The target was a DUF6894 domain-containing protein from Methylobacterium, possibly a single domain of the full protein.

Target sequence: MPRYFFDTNDGLDFRDHIGCEFRDQAALRRGALKAITGLLAAGSEKCDSYSVVLQVRDEQDETIFVIRSVCQIDIQDKF

The binder was an antibody Fv, its heavy and light chains each numbered sequentially.

Starting design: VH: QVQLKQSGPGLVQPSQSLSITCTVSGFIRPAYEIHWVRQSPGKGLEWLGVISWTDTTSYNTPFTSRLSINKDNSKSQVFFKMNSLQSNDTAIYYCARLIEGETDDGGYWGQGTLVTVSA VL: DILLTQSPVILSVSPGERVSFSCRASQSVKKEFHWYQQRTNGSPRLLIKYVSQSVDGIPSRFSGSGSGTDFTLSINSVESEDIADYYCQQIYTQQYTFGAGTKLELK

Modelled complex:
């Protein structure tokens, strides 16, 4: 199966040297979406505004697609 | 600040298993990896393996049959287990958050665990 | 695996002298290359990342240079606190490797 790498940046860059194998592009898309939503949840636990970019790269160092995401929590009162 | 604290036994009998726990604390981004490296007089610094924030693992080729790395994110703990230890596995074992990007804030090492495999 | 060859094995210098550490890779590691310091009884400490980039908390007397297969760490004026072992590391491949180290000692 082809191997893909999930590089991320949330103000600090992370280059994925391990990668994961995905059987097709649909599996790759689902895997990337699951990964970035996990990052948003973890990053947003202690921060009202959290942004992260996830870049999917192949074994030839070519970018396949990029996911850009933001979570913003607006507190309406002094909670 | 980021801290990696190791715990586990230092004296192991031949053919036994080694287990070390690395507890990570401090200001760490969600996307990080924990690597394991050992240091011995004969082989110097030797990379053993890694576990990623996606739970994906990779092991140095000679160790793939006897090494497993697992983690518990709720406790911020990473577990290192190596089976079938022999005398040449005597070394200081480290967990480390290595640098994984140009703007990354990695480069933190645990205090090391001296593991002695008795005769 | 990518072999990293460090030379010399031991460097003996006087305080205030300039010193250079050499590391050669068996194949190109591009810029995926770091330097570490290890004092007696200490864990490795990152000195220089990505060939030449500074690391917070590291004195400016440390610098790195090189590309591809040939890399150099320099201390432009050695201080007594710099007595340690120095290791190079590549992370270009997933099978990370380290050099065997160079020991820095005072004359």
């Amino acid at each position: 199966m082809p191997r893909y790498f999930f590089d991320t940046n949330d103000g600090l860059d992370f280059r994925d040297h391990i990668g994961c194998e995905f059987r097709d592009q649909a599996a790759l898309r689902r895997g990337a979406l699951k990964a970035i939503t996990g990052l948003l949840a973890a990053g947003s636990e202690k921060c009202d505004s959290y942004s992260v970019v996830l870049q999917v790269r192949d074994e030839q160092d070519e970018t396949i697609f990029v996911i850009r995401s933001v979570c913003q929590i607006d507190i309406q009162d002094k909670f | 600040q980021v801290q990696l604290k190791q715990s586990g036994p230092g004296l192991v009998q031949p053919s036994q298993s080694l287990s070390i726990t690395c507890t990570v604390s401090g200001f760490i981004r969600p996307a990080y990896e924990i690597h394991w490296v050992r240091q011995s007089p004969g082989k110097g610094l030797e990379w053993l393996g890694v576990i990623s924030w996606t739970d994906t693992t990779s092991y140095n080729t000679p160790f793939t049959s006897r090494l497993s790395i697992n983690k518990d994110n709720s406790k911020s703990q990473v577990f290192f287990k190596m089976n079938s230890l022999q005398s040449n596995d005597t070394a200081i074992y480290y967990c480390a958050r290595l640098i994984e990007g140009e703007t990354d804030d990695g480069g933190y090492w645990g205090q090391g665990t001296l593991v002695t495999v008795s005769a | 695996d990518i072999l990293l060859t460090q030379s010399p094995v031991i460097l003996s210098v006087s305080p205030g002298e300039r010193v250079s550490f050499s590391c050669r890779a068996s194949q190109s590691v591009k810029k995926e290359f770091h330097w570490y310091q290890q004092r007696t009884n200490g864990s490795p400490r990152l000195l220089i990342k990505y060939v030449s980039q500074s690391v917070d908390g590291i004195p400016s007397r440390f610098s790195g240079s090189g590309s591809g297969t040939d890399f150099t760490l320099s201390i432009n004026s050695v201080e007594s606190e710099d007595i340690a072992d120095y290791y190079c590391q590549q992370i270009y491949t997933q099978q990370y490797t380290f050099g065997a180290g160079t020991k820095l000692e005072l004359k």

The site centred on a target loop stretch running from D10 to C20, including L12, D13, F14, R15, H17 and I18. Nearby lay strand residues F6, T8, Y50 and L54 and helical residues A35, L39, A42 and G43. Nothing here was measured: the structures were computed, and every binding outcome was inferred from them. Each step tested one mutation against the working design, the best so far.

The first step, heavy G101->L in CDR-H3, was predicted to weaken binding severely. The glycine had only grazed target D13, yet with leucine the complex could not be modelled reliably. The position may have had little room, or needed a backbone shape that glycine adopts easily.

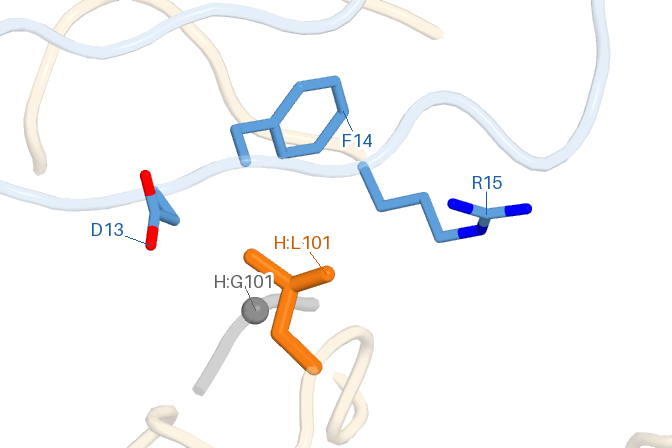
Heavy G101->L is shown beside target D13, F14 and R15, with the old side chain gray, the new one orange and target residues blue. Throughout, dashed lines are the polar contacts of just the one model drawn; the text follows the consensus of the predictions, so the two can differ.

Heavy P30->D, in CDR-H1, was expected to hurt. Proline had rested against target A42, and aspartate left the binding geometry uncertain. A charge plausibly suited this nonpolar spot poorly, and the loop also lost proline's rigidity.

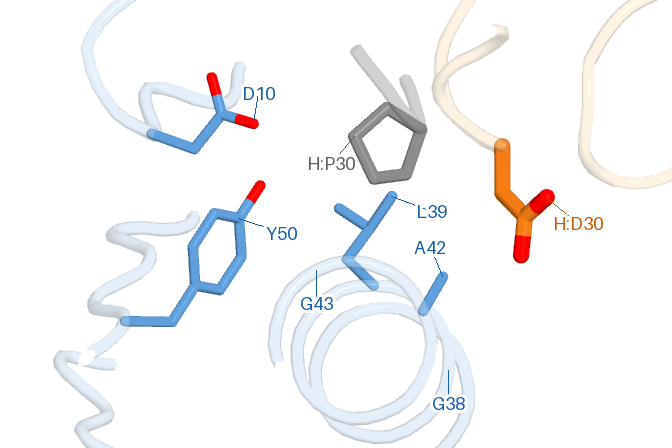
Heavy P30->D is shown with target D10, G38, L39, A42, G43 and Y50.

Heavy T56->N, in CDR-H2, left predicted affinity about the same. Threonine had lain against target I18 and C20, while asparagine kept only C20, so this contact with I18 seemed dispensable. The working design retained threonine.

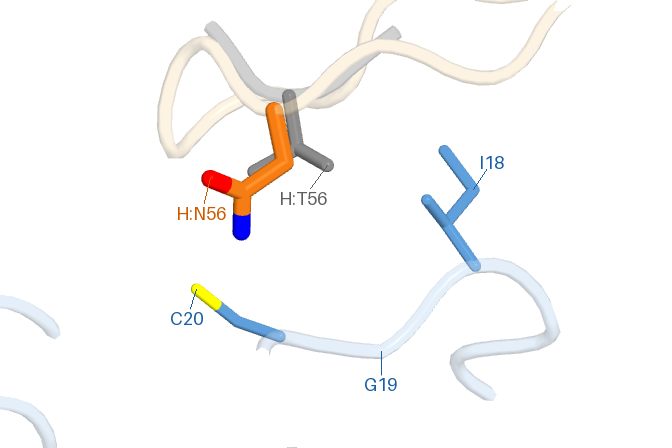
Heavy T56->N is shown with target I18, G19 and C20.

In CDR-L1, light E32->I was predicted to be tolerated, with no real gain. A salt bridge to target R15 gave way to nonpolar contact with the same residue. Elsewhere, light K30 formed a salt bridge with target D61, which may have offset the loss. The mutation was not kept.

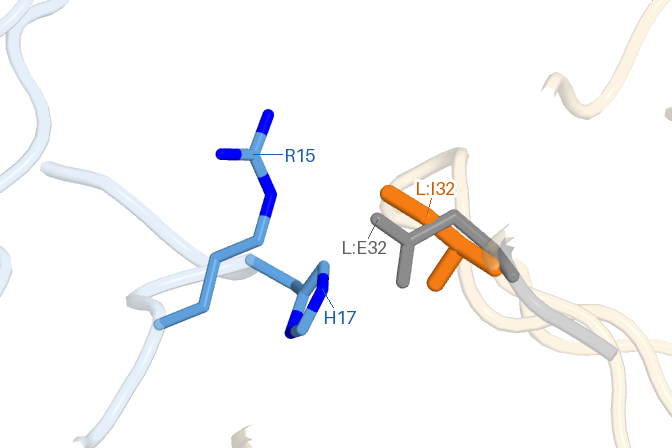
Light E32->I is shown with target R15 and H17.

Predicted affinity was lower with heavy E102->Y in CDR-H3. Glutamate had hydrogen-bonded to target D13 through its backbone, and the tyrosine variant yielded no trustworthy placement. Since tyrosine offers the same backbone atoms, the contact alone did not explain the result.

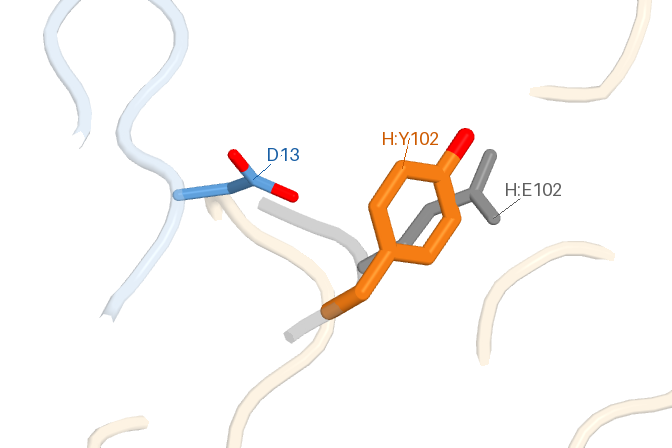
Heavy E102->Y is shown with target D13.

Light Q94->V, in CDR-L3, was predicted to strengthen binding. Glutamine had only brushed target H17 and I18, whereas valine settled against both, probably because a compact nonpolar group suited the ring and the aliphatic side chain. Light E32 also gained a hydrogen bond to target H17, though heavy D105 lost contact with target L12. This became the working design.

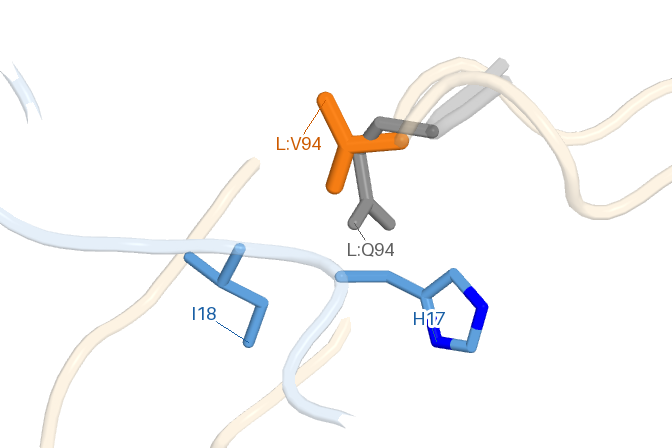
Light Q94->V is shown with target H17 and I18.

Light Y96->F, in the same loop, was expected to help. Tyrosine had both touched target H17 and hydrogen-bonded to it, and phenylalanine kept just the ring contact. Meanwhile heavy R29 gained a salt bridge with target D10, and heavy E100 and T103 came against target H17 and L12, respectively. The hydroxyl may have been redundant, since other binder groups also hydrogen-bonded to that histidine. The mutation was carried forward.

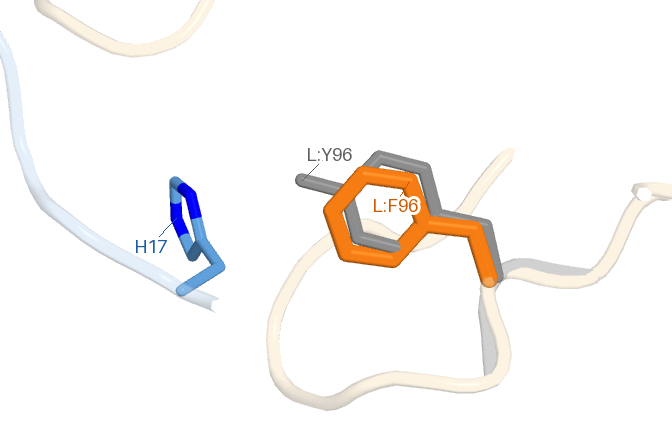
Light Y96->F is shown with target H17.

Heavy R29->M, in CDR-H1, was predicted to be highly damaging. Arginine had lain along target D10 and L12, paired with the charge of D10, and hydrogen-bonded to the backbone of L12 and D13. Methionine is long but can supply neither that charge nor those bonds, which probably explained why no dependable complex emerged.

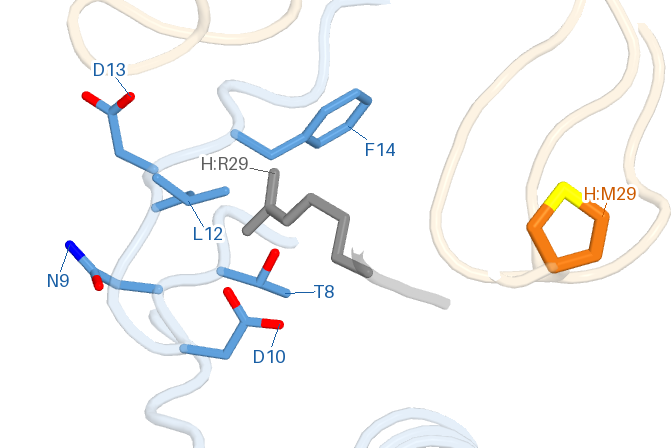
Heavy R29->M is laid onto the earlier design's pose, with target T8, N9, D10, L12, D13 and F14.

Heavy W53->F, in CDR-H2, was inferior by the score. Tryptophan had spanned target T8, F14, A35 and L39, but phenylalanine reached only F14 and L39. Heavy R29 also lost its salt bridge to target D10, and new CDR-H1 contacts with target F14 and Y50 did not compensate. This largely hydrophobic patch seemed to need the bigger ring system.

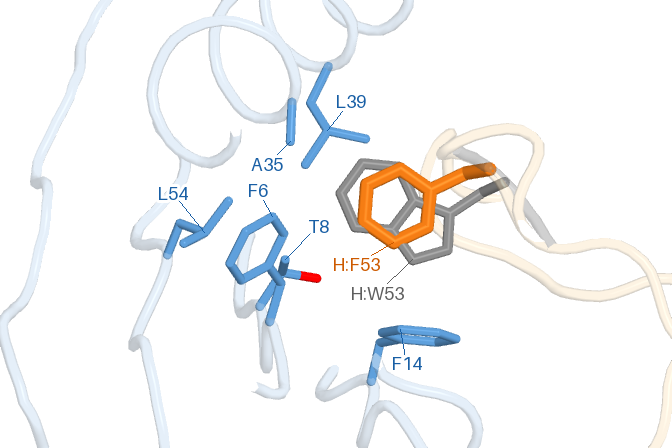
Heavy W53->F is shown with target F6, T8, F14, A35, L39 and L54.

With heavy E102->R, predicted affinity was much lower. The backbone hydrogen bond to target D13 survived, but heavy E100 lost its hold on target H17, and heavy R29 its bond to the target L12 backbone. A positive charge near D13 might have looked attractive, yet no salt bridge formed. Perhaps arginine and tyrosine both disturbed a loop arrangement that glutamate supported.

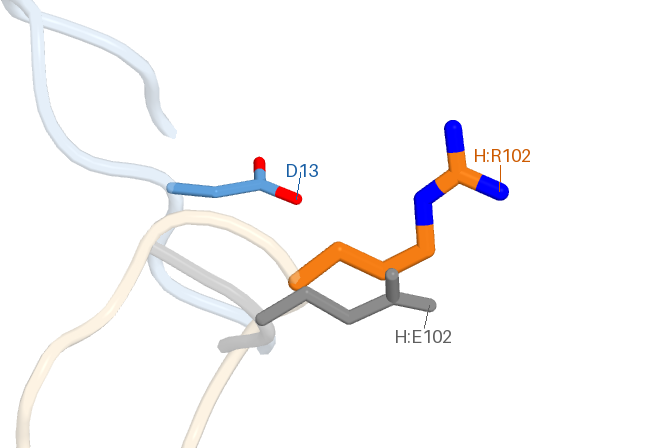
Heavy E102->R is shown with target D13.

Light I91->L, in CDR-L3, made little difference to predicted binding. Isoleucine's backbone hydrogen bond to target H17 dwindled to a faint contact. Heavy E100 also let go of that histidine and heavy R29 lost its salt bridge, while heavy E33 gained a bond to the H17 backbone and CDR-H1 made more contact with target F14. These shifts apparently balanced, and isoleucine stayed.

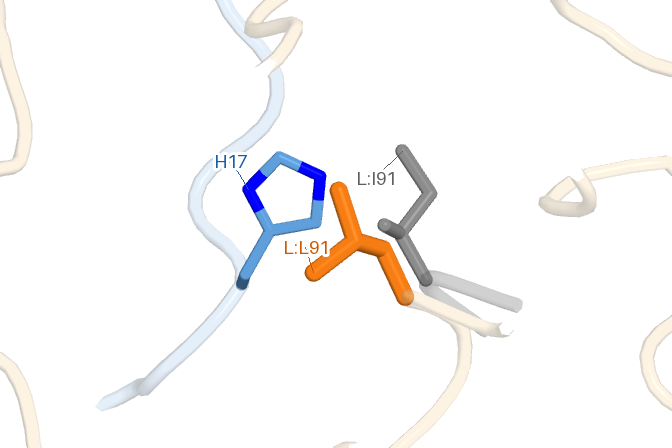
Light I91->L is shown with target H17.

Heavy R29->F was expected to hurt badly. In place of arginine's network with target D10, L12 and D13, the model offered no convincing bound arrangement. As with methionine, nonpolar bulk seemed a poor substitute beside an acid and backbone oxygens.

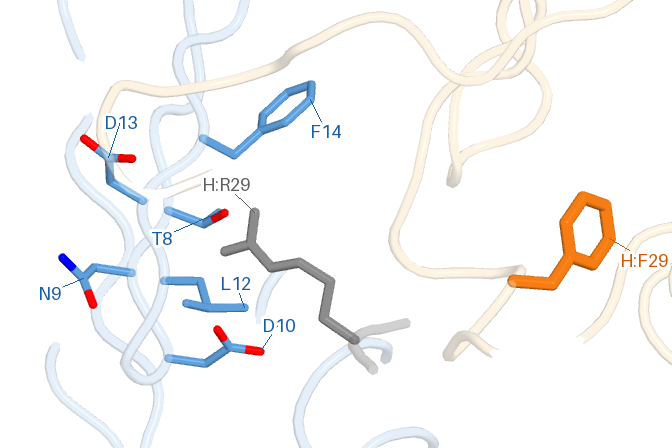
Heavy R29->F is laid onto the earlier design's pose, with target T8, N9, D10, L12, D13 and F14.

Heavy R29->H was predicted to weaken binding greatly. Histidine still touched target D10 and L12 and hydrogen-bonded to D10, but the salt bridge and the bonds to the target backbone were gone. Heavy D104 also lost its backbone bond to target D13. Taken together, the replacements suggested that the site needed arginine's combination of reach, charge and hydrogen-bond donors.

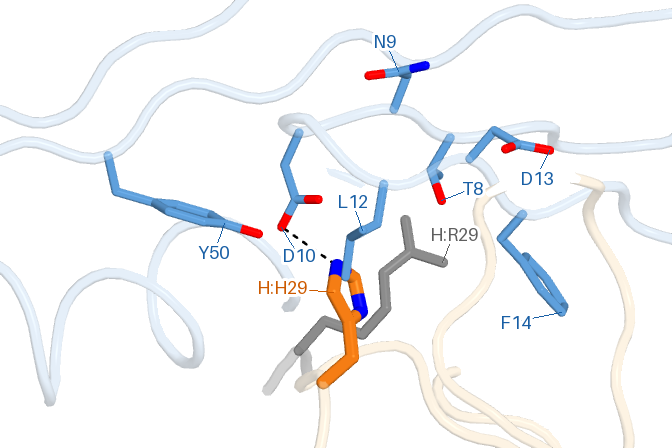
Heavy R29->H is shown with target T8, N9, D10, L12, D13, F14 and Y50.

Heavy V50->I, in CDR-H2, was far inferior by the score. Both side chains met target I18, and heavy S58 now did too, but heavy R29 and D104 each lost a hydrogen bond to target D13. The extra carbon may have pushed the partners out of register, although the local contacts showed no clear cause.

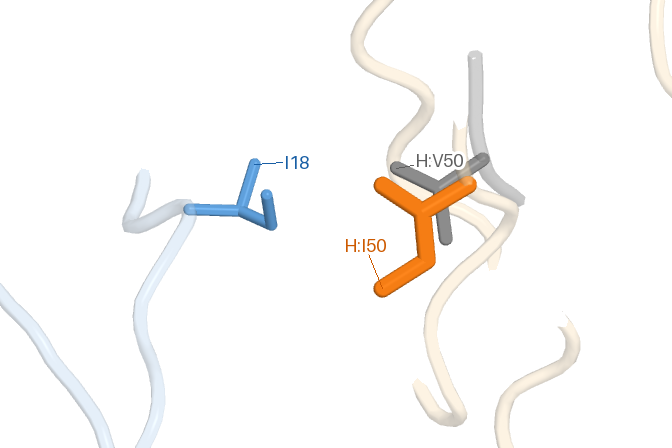
Heavy V50->I is shown with target I18.

Heavy E33->D, in CDR-H1, was predicted to be damaging. Glutamate had touched target F14 while sitting near the like charge of target D16. The shorter aspartate kept the F14 contact and was no longer close to D16, but heavy E100 lost target H17 and heavy D104 lost its bond to target D13. Pulling the charge back was evidently not enough.

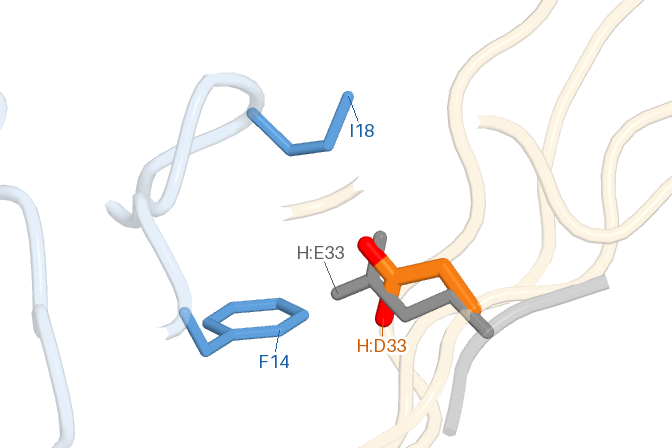
Heavy E33->D is shown with target F14 and I18.

Predicted affinity fell sharply with heavy G101->T. Glycine had skimmed target D13, F14 and R15, and threonine left the antibody without a well-defined position on the target. That a smaller side chain fared as poorly as leucine supported a need for glycine's minimal size or backbone freedom.

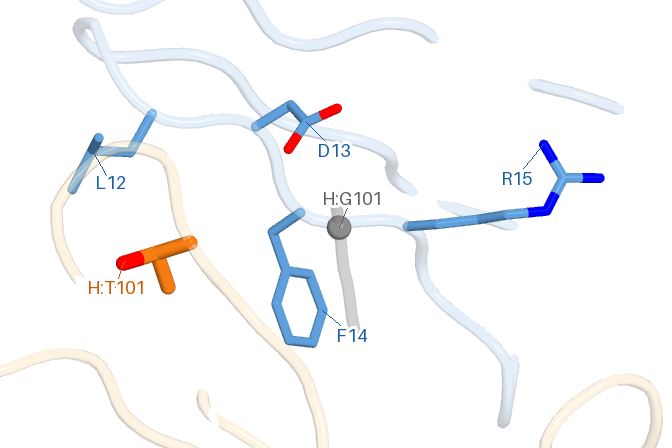
Heavy G101->T is laid onto the earlier design's pose, with target L12, D13, F14 and R15.

Heavy E33->N was predicted to be advantageous. Asparagine preserved the contact with target F14 and removed the like-charge pairing with target D16. Aspartate, nearly the same size, had been expected to hurt, so the benefit probably came from replacing the acid with a neutral amide rather than from shortening it. The mutation was kept.

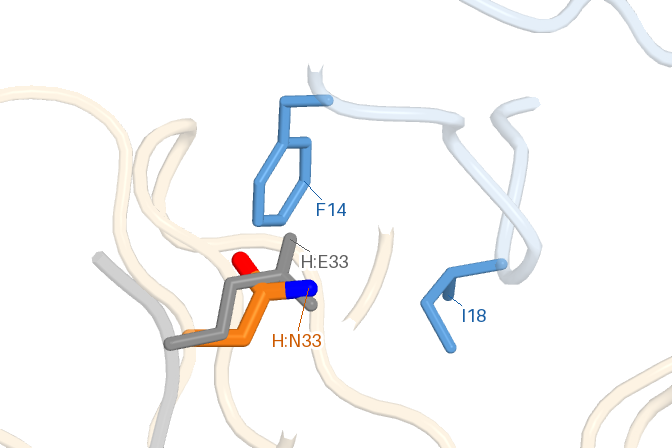
Heavy E33->N is shown with target F14 and I18.

The best design overall combined light Q94->V, light Y96->F and heavy E33->N. It was far superior to the start by the score, and its interface was modelled with confidence.

Final design: VH: QVQLKQSGPGLVQPSQSLSITCTVSGFIRPAYNIHWVRQSPGKGLEWLGVISWTDTTSYNTPFTSRLSINKDNSKSQVFFKMNSLQSNDTAIYYCARLIEGETDDGGYWGQGTLVTVSA VL: DILLTQSPVILSVSPGERVSFSCRASQSVKKEFHWYQQRTNGSPRLLIKYVSQSVDGIPSRFSGSGSGTDFTLSINSVESEDIADYYCQQIYTVQFTFGAGTKLELK

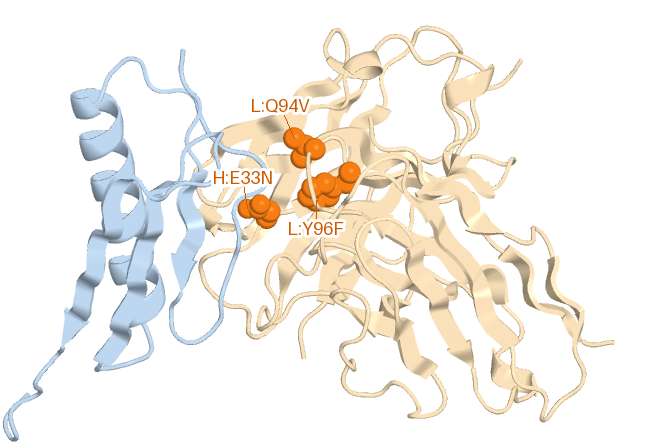
The whole final complex is shown with the target pale blue, the binder pale orange and the side chains that differ from the start as orange spheres.

For this target, the predictions favored arginine at heavy 29 to engage target D10 and the L12 and D13 backbone, tryptophan at heavy 53 to cover target T8, F14, A35 and L39, and proline at heavy 30 against target A42. In CDR-H3, heavy E100 held target F14, R15 and H17, while heavy E102 and T103 bonded to target D13. Glycine was preferred at heavy 101 and glutamate at heavy 102, even though their contacts looked minor or involved only backbone.

Near target H17 and I18, the predictions favored nonpolar side chains of well-matched size: phenylalanine at light 96, valine at heavy 50, and valine at light 94, although the last was no longer a clear contact in the final model. Heavy 33 did best with a neutral amide beside target F14, while heavy 56, light 32 and light 91 each tolerated the alternative tried. The changes to avoid were an acid at heavy 30 or 33, added bulk at heavy 50 or 101, a smaller ring at heavy 53, tyrosine or arginine at heavy 102, and the loss of arginine at heavy 29.